The binder covers a patch of helices and loops on its target, an ArsR/SmtB family transcription factor from Lactobacillales. Leucine and isoleucine side chains lie there beside a mix of acidic and basic ones. All structures and binding effects described here come from a prediction model, not from laboratory tests.

The target sequence: MDAITVDVKLYPTEEAIDRGIALFHVLNNKIRLKILLLLTIRKRTVKELENEIAESQSAVSHQLAILKEMKFVCSKKIGRNQLYSIYDKHIESIIDLAIAHGKENCEK

The starting antibody Fv: VH: QVQLQQSGPELVKPGASVKISCKASGYTFTNFYISWVKQRPGEGPEWIGRIYLGDGETSSTGKFKDKATLTADKSSNTAYIHLSSLTSEDSAVYFCARLGGIGKGPYWGQGTTLTVSS VL: DIQMTQSPASLSASVGEAVTITCRLSENIDYALAWYQQKQGKSPQLLVYRISWLAEGVPSRFSGSGSGTQFSLKINSLQPEDFGTYYCQHESDDSYTFGGGTKLEIK

Co-folded model of the target and the binder:
Amino acid sequence: MDAITVDVKLYPTEEAIDRGIALFHVLNNKIRLKILLLLTIRKRTVKELENEIAESQSAVSHQLAILKEMKFVCSKKIGRNQLYSIYDKHIESIIDLAIAHGKENCEK
Amino acid sequence: QVQLQQSGPELVKPGASVKISCKASGYTFTNFYISWVKQRPGEGPEWIGRIYLGDGETSSTGKFKDKATLTADKSSNTAYIHLSSLTSEDSAVYFCARLGGIGKGPYWGQGTTLTVSS
Amino acid sequence: DIQMTQSPASLSASVGEAVTITCRLSENIDYALAWYQQKQGKSPQLLVYRISWLAEGVPSRFSGSGSGTQFSLKINSLQPEDFGTYYCQHESDDSYTFGGGTKLEIK
Repeated sequence: MDAITVDVKLYPTEEAIDRGIALFHVLNNKIRLKILLLLTIRKRTVKELENEIAESQSAVSHQLAILKEMKFVCSKKIGRNQLYSIYDKHIESIIDLAIAHGKENCEK
Repeated sequence: QVQLQQSGPELVKPGASVKISCKASGYTFTNFYISWVKQRPGEGPEWIGRIYLGDGETSSTGKFKDKATLTADKSSNTAYIHLSSLTSEDSAVYFCARLGGIGKGPYWGQGTTLTVSS
Repeated sequence: DIQMTQSPASLSASVGEAVTITCRLSENIDYALAWYQQKQGKSPQLLVYRISWLAEGVPSRFSGSGSGTQFSLKINSLQPEDFGTYYCQHESDDSYTFGGGTKLEIK
């Protein structure tokens, strides 16, 4: 007899489903996804992100505020700048899987 | 289309100073970093530092802090590297570069050859 | 500073062969490892970023791999346009470091 018990993984609560939907809603934005991709490589300031995404500093800062509230990124003050990084390994893994799937083609 | 145009080659004597320019054009967003890279013949590229055109913020490696001064003129979208107290070790090609975006390489200037000889 | 050691320093290979170039770092890094190609008299051109992601327009015969302190660039089925010098490159928070290079010559 397996020692397997029914837990949240087999029976997700409505709250867990709602949080999953919210997570995908955050990722359903091209600017936010680009920010997250760049931060999987290394930490970045707003100035660096605006260069690489070709968006204004105010637009990038707005999206970073959303990502920070939703715990996709965190920040640390360095001198006059805020240095952003990926929140944790779970977020990094989600982004990696999403991009890996998006790069697949019909040949495989 | 993004272009970085550098000033022409320089031939200078030891102990002199030189100023190399990098003019950026062909883009829709105007505040960005310009990086500078040194490459001696037969050697790998060596990153010097960068300047943000929006406010003149700079950073550079410790090796170049007393050798190179980075400035910018936002009104002309031009970055400058000033190299002082030149020696033969400063003879190299100097590139400016701007980041291109996710999955794109930097946009590079054409390079400026600096020759320091007596 | 992170030390980067490329090997081999040079190699020769024939068109159609596969080659592997390696880069060893003095400490672990996250995903901030890239590969550049440089033709004589030209600026370095990005091939691979984030260890294994091909830059835009780079042919699929190029591939990057590795983790920890050991990384590789593989070129399958060499073409005449592939000769030149290859550099690994590490990004830190405020600087960039290049390896010493691997010169690839076509036999």

Each chain is numbered sequentially. Antibody residues are marked heavy or light, and each variant is compared with the parent sequence, the best design so far.

## Glutamine at heavy 50

What does heavy R50Q do? It is predicted to weaken binding. Heavy Arg50, in CDR-H2, forms a salt bridge with target Glu48, despite lying near the like-charged target Arg42. The variant cannot be placed reliably, but neutral glutamine would give up that bridge.

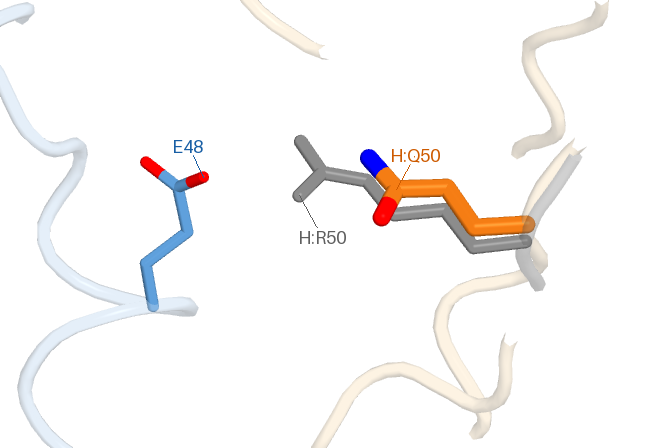
Heavy R50Q overlaid on the parent pose near target Glu48, with the old side chain gray, the new one orange and target residues blue. The close-ups each come from a single predicted structure, whose polar contacts are dashed; only those that persist from model to model count as bonds in the text.

## Glutamate at heavy 33

How does heavy Y33E fare? The modelled interaction gets weaker, and the pose is uncertain. Heavy Tyr33, in CDR-H1, rests against target Lys47 and Glu48 and makes a backbone hydrogen bond with target Asn51. Glutamate probably loses the ring's packing while bringing negative charge near Glu48.

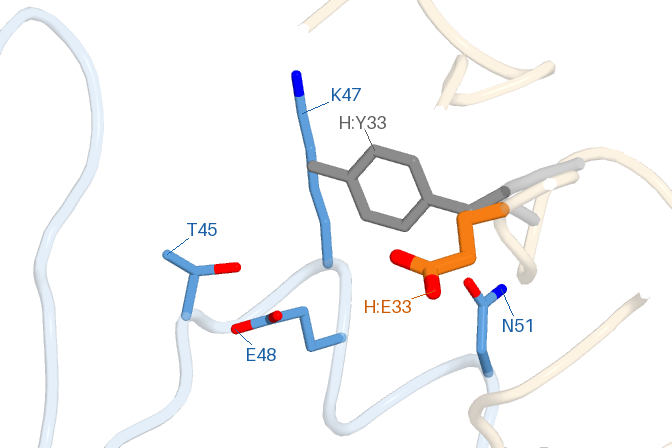
Heavy Y33E overlaid on the parent pose by target Lys47, Glu48 and Asn51.

## Serine at heavy 102

What about heavy I102S, in CDR-H3? The mutation is predicted to be damaging. Isoleucine lies against target Lys34, Leu37 and Leu38. The model finds no dependable arrangement with serine, which is likely too small and polar for this greasy patch.

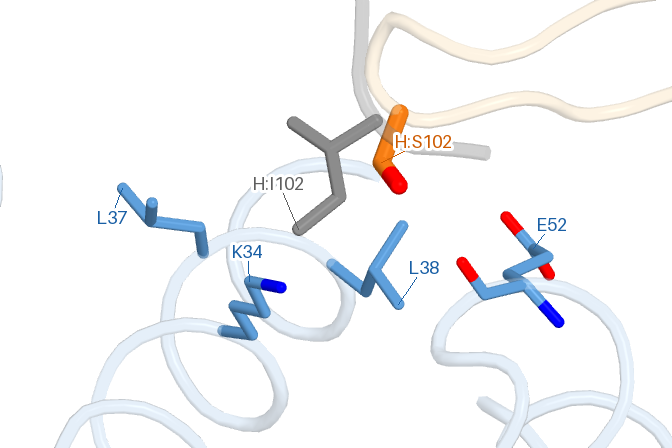
Heavy I102S overlaid on the parent pose by target Lys34, Leu37 and Leu38.

## Heavy 31 with light 96

What happens when heavy N31A joins light Y96Q? The variant is less likely to bind, by the model. Heavy Asn31 only grazes target Glu50 and Asn51, and light Tyr96, in CDR-L3, grazes target Arg42. Such faint contacts do not explain the loss, and neither mutation can be singled out.

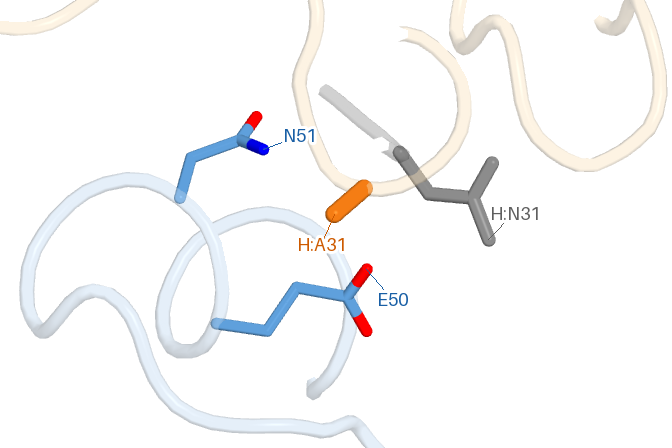
Heavy N31A overlaid on the parent pose by target Glu50 and Asn51.

## Valine at light 32

What is the effect of light A32V, in CDR-L1? Predicted binding weakens. The alanine just brushes target Ile41. Branched valine may crowd this spot, though without a trustworthy pose that remains a guess.

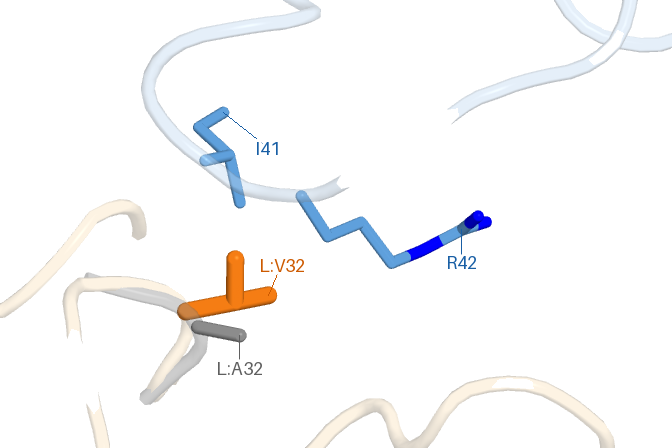
Light A32V overlaid on the parent pose by target Ile41 and Arg42.

## Tryptophan at light 31

How does the model treat light Y31W? It predicts weaker binding. Light Tyr31, also in CDR-L1, leans on target Glu92. The variant's placement is unclear, but a bulkier, less polar ring may suit this acidic neighbour poorly.

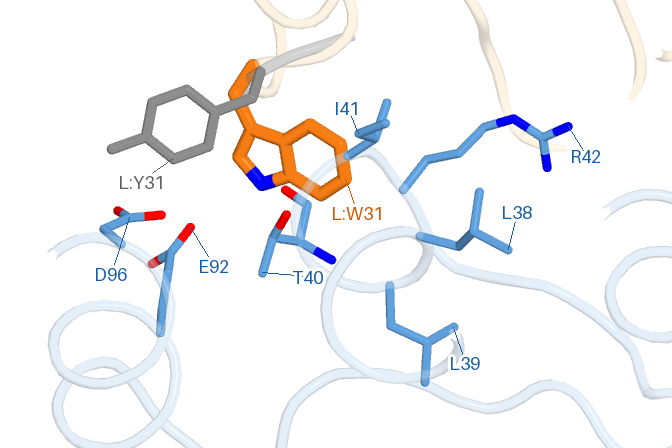
Light Y31W overlaid on the parent pose by target Ile41, Glu92 and Asp96.

## Tyrosine at light 91

What comes of light E91Y, in CDR-L3? It is predicted to be tolerated, with little change, and the parent stays. Glutamate forms salt bridges with target Arg42 and Arg44. Tyrosine keeps the packing against Arg42 and instead hydrogen-bonds to it and to target Glu48, while heavy Arg50 no longer sits close to Arg42. These changes may roughly cancel.

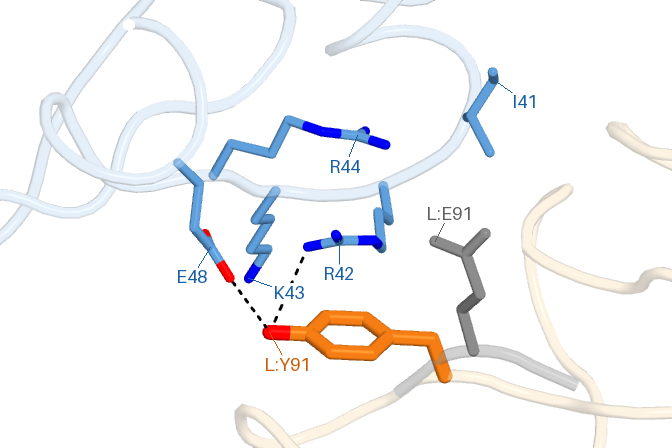
Light E91Y among target Arg42, Arg44 and Glu48.

## Heavy 31 with heavy 57

How do heavy N31M and heavy E57Y do together? The modelled interaction weakens, with no clear pose. Heavy Asn31 makes little contact, whereas heavy Glu57, in CDR-H2, forms a salt bridge with target Lys47 and a hydrogen bond with target Asn81. Losing that charge is a plausible cause, but the pair does not isolate it.

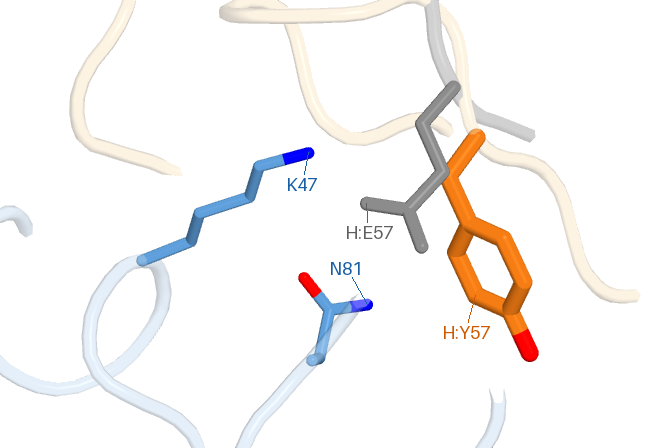
Heavy E57Y overlaid on the parent pose by target Lys47 and Asn81.

## Heavy 31 with light 93

What follows from heavy N31R plus light D93P? The pair is predicted to strengthen binding, and both mutations enter the parent sequence. Heavy Arg31 skims target Glu50 and Asn51 as asparagine did, and now Ser56 too. Light Pro93, in CDR-L3, keeps aspartate's faint contacts with target Arg42, Lys43, Glu48 and Leu83.

The new bonds appear elsewhere. Light Tyr31 and Ala32 each gain a backbone-to-backbone hydrogen bond with target Ile41, and light Tyr31 hydrogen-bonds to target Glu92. The light chain may be seated better, though neither mutation can take the credit alone.

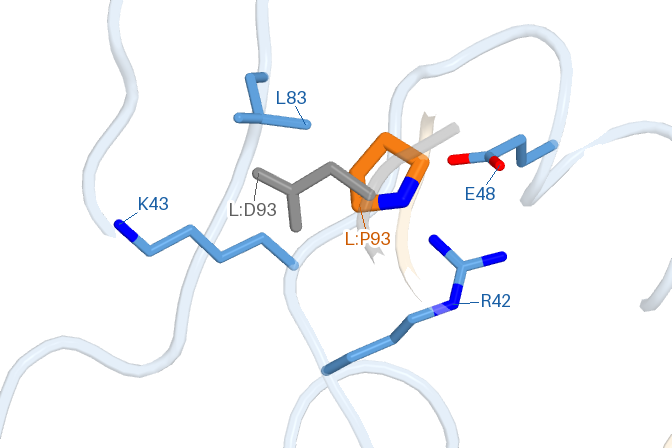
Light D93P near target Arg42, Lys43, Glu48 and Leu83.

## Aspartate at heavy 33

How does heavy Y33D compare with this parent? Predicted binding is far weaker, and the pose is unreliable. Like glutamate, aspartate offers no ring to lay against target Lys47 and Glu48, and its charge may repel the latter.

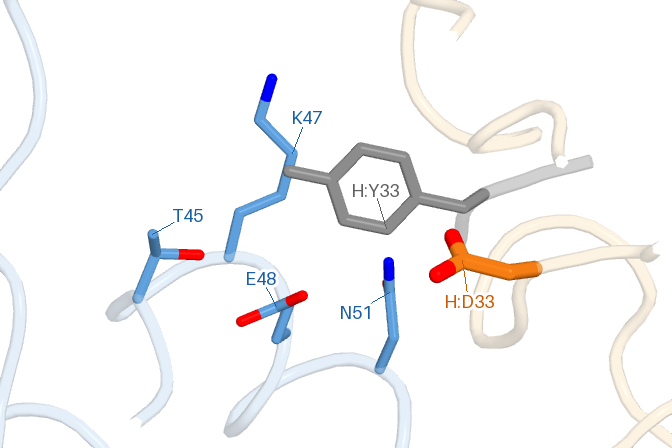
Heavy Y33D near target Lys47, Glu48 and Asn51.

## Leucine at heavy 50

What does heavy R50L bring? By the model, the variant is much less likely to bind. Its placement is doubtful, but leucine, like glutamine, cannot form a salt bridge with target Glu48. That pairing seems to outweigh any repulsion from target Arg42.

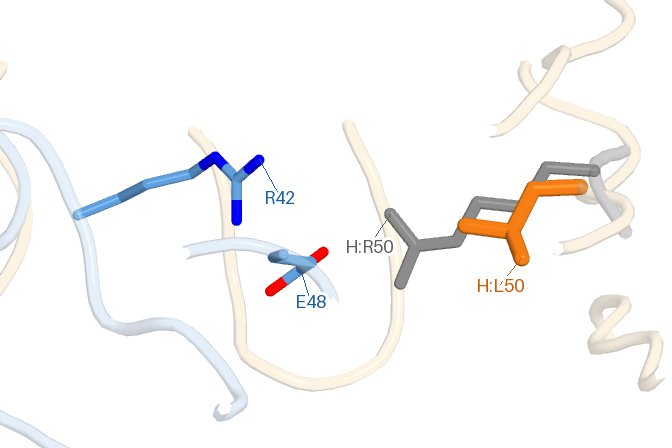
Heavy R50L near target Arg42 and Glu48.

## Serine at heavy 33

And heavy Y33S? It is predicted to weaken binding. Serine loses the packing on target Lys47 and Glu48 and only brushes target Asn51. Heavy Arg50 also stops packing against Glu48, while heavy Tyr52 and Glu57 lose their hydrogen bonds to target Glu50 and Asn81. Since a neutral replacement suffers too, the ring itself probably supports this cluster.

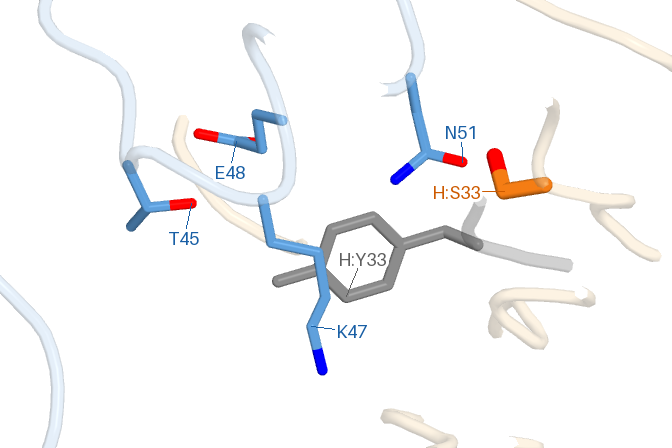
Heavy Y33S near target Lys47, Glu48 and Asn51.

## Tryptophan at light 91

Where does light E91W lead? The modelled interaction gets much weaker, and no convincing pose emerges. Tryptophan cannot keep glutamate's salt bridges to target Arg42 and Arg44, and its bulk may be hard to accommodate.

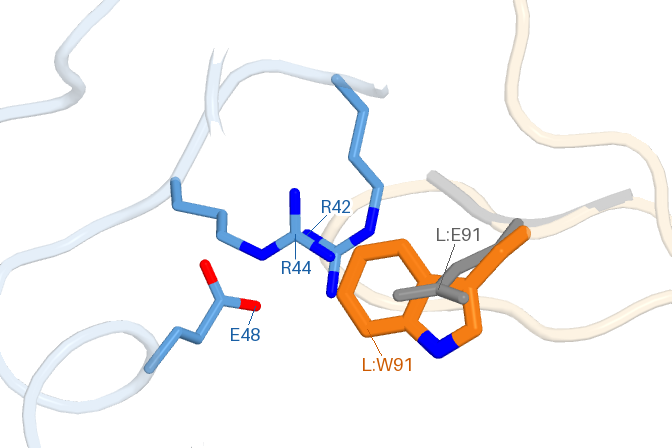
Light E91W near target Arg42, Arg44 and Glu48.

## Light 91 in the current parent

What does light E91Y do alongside heavy N31R and light D93P? Here it is predicted to be highly damaging. The same salt bridges to target Arg42 and Arg44 are removed, but the pose is too uncertain to show any replacement bonds. The contacts do not explain the contrast with the earlier result, which suggests that tolerance depends on the surrounding sequence.

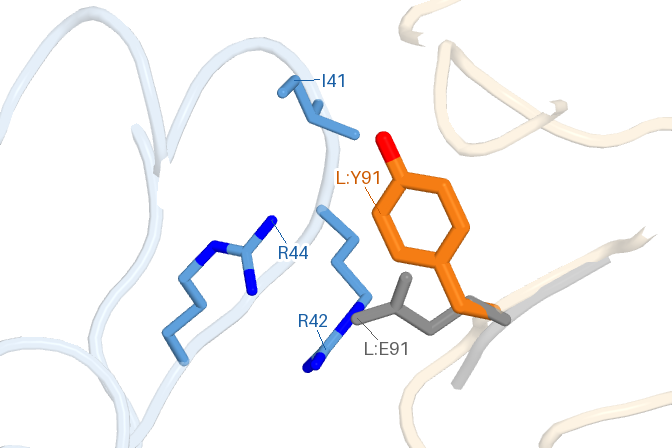
Light E91Y overlaid on the parent pose by target Ile41, Arg42 and Arg44.

## Lysine at light 31

What is the outcome of light Y31K? It is predicted to be advantageous and is carried forward. Lysine keeps the backbone hydrogen bond with target Ile41, and trades tyrosine's packing and side-chain hydrogen bond for salt bridges with target Glu92 and Asp96. A flexible positive side chain appears to suit this acidic pair better than either aromatic ring.

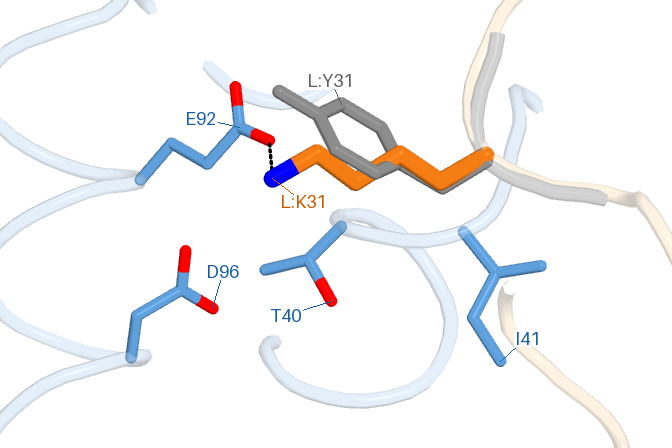
Light Y31K near target Ile41, Glu92 and Asp96.

## Leucine at heavy 102

What difference does heavy I102L make? The modelled interaction gets stronger, and leucine is kept. In this parent, isoleucine contacts target Lys34 and Leu38, while leucine also reaches Leu37. Heavy Arg98 and Leu99 gain hydrogen bonds with target Asn51, although heavy Leu99 stops packing against target Glu52, as does light Trp53 against target Ile99. Leucine probably keeps the greasy bulk that serine lacked, in a better-fitting shape.

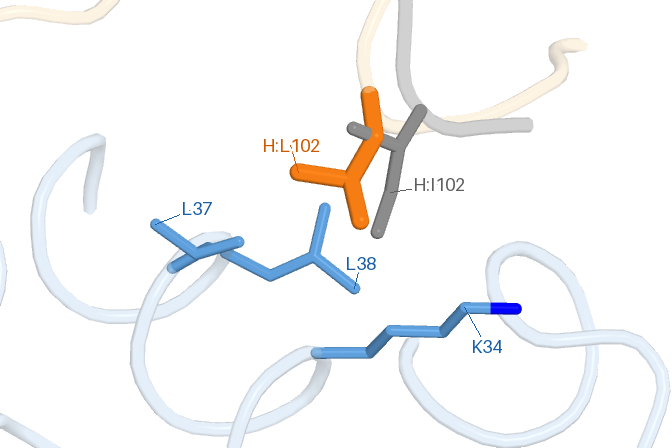
Heavy I102L against target Lys34, Leu37 and Leu38.

## The resulting design

The best design carries heavy N31R and I102L with light Y31K and D93P. It is predicted to bind far better than the start, with a moderately confident interface.

Its sequence: VH: QVQLQQSGPELVKPGASVKISCKASGYTFTRFYISWVKQRPGEGPEWIGRIYLGDGETSSTGKFKDKATLTADKSSNTAYIHLSSLTSEDSAVYFCARLGGLGKGPYWGQGTTLTVSS VL: DIQMTQSPASLSASVGEAVTITCRLSENIDKALAWYQQKQGKSPQLLVYRISWLAEGVPSRFSGSGSGTQFSLKINSLQPEDFGTYYCQHESPDSYTFGGGTKLEIK

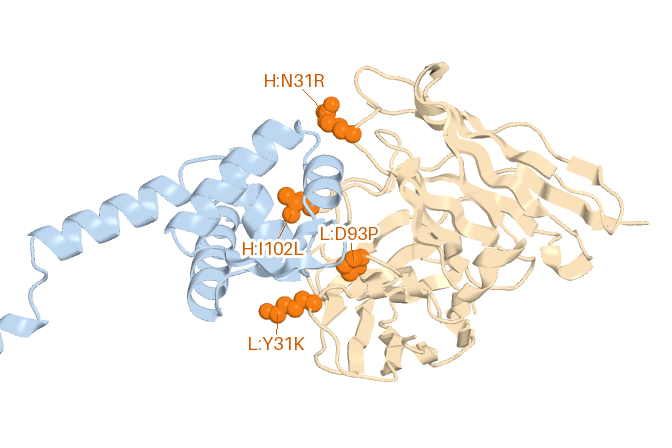
The final complex, with the target pale blue, the binder pale orange and the mutated side chains as orange spheres.

## What this target wants

Around target Lys47, Glu48 and Asn51, the predictions favor tyrosine at heavy 33 and arginine at heavy 50, with acidic heavy 55 and 57 facing the lysine. The patch of target Lys34, Leu37 and Leu38 calls for an aliphatic side chain at heavy 102, with leucine the best tried.

On the light chain, the model favors complementary charges: glutamate at 91 for target Arg42 and Arg44, and lysine at 31 alongside the unchanged arginine at 50 for target Glu92 and Asp96. Heavy Arg31 and light Pro93 are supported only as a pair.

The predictions argue against small or acidic residues at heavy 33, neutral ones at heavy 50, serine at heavy 102, tryptophan at light 31 and valine at light 32. Aromatic rings at light 91 are also best avoided, even though tyrosine is tolerated in the starting sequence.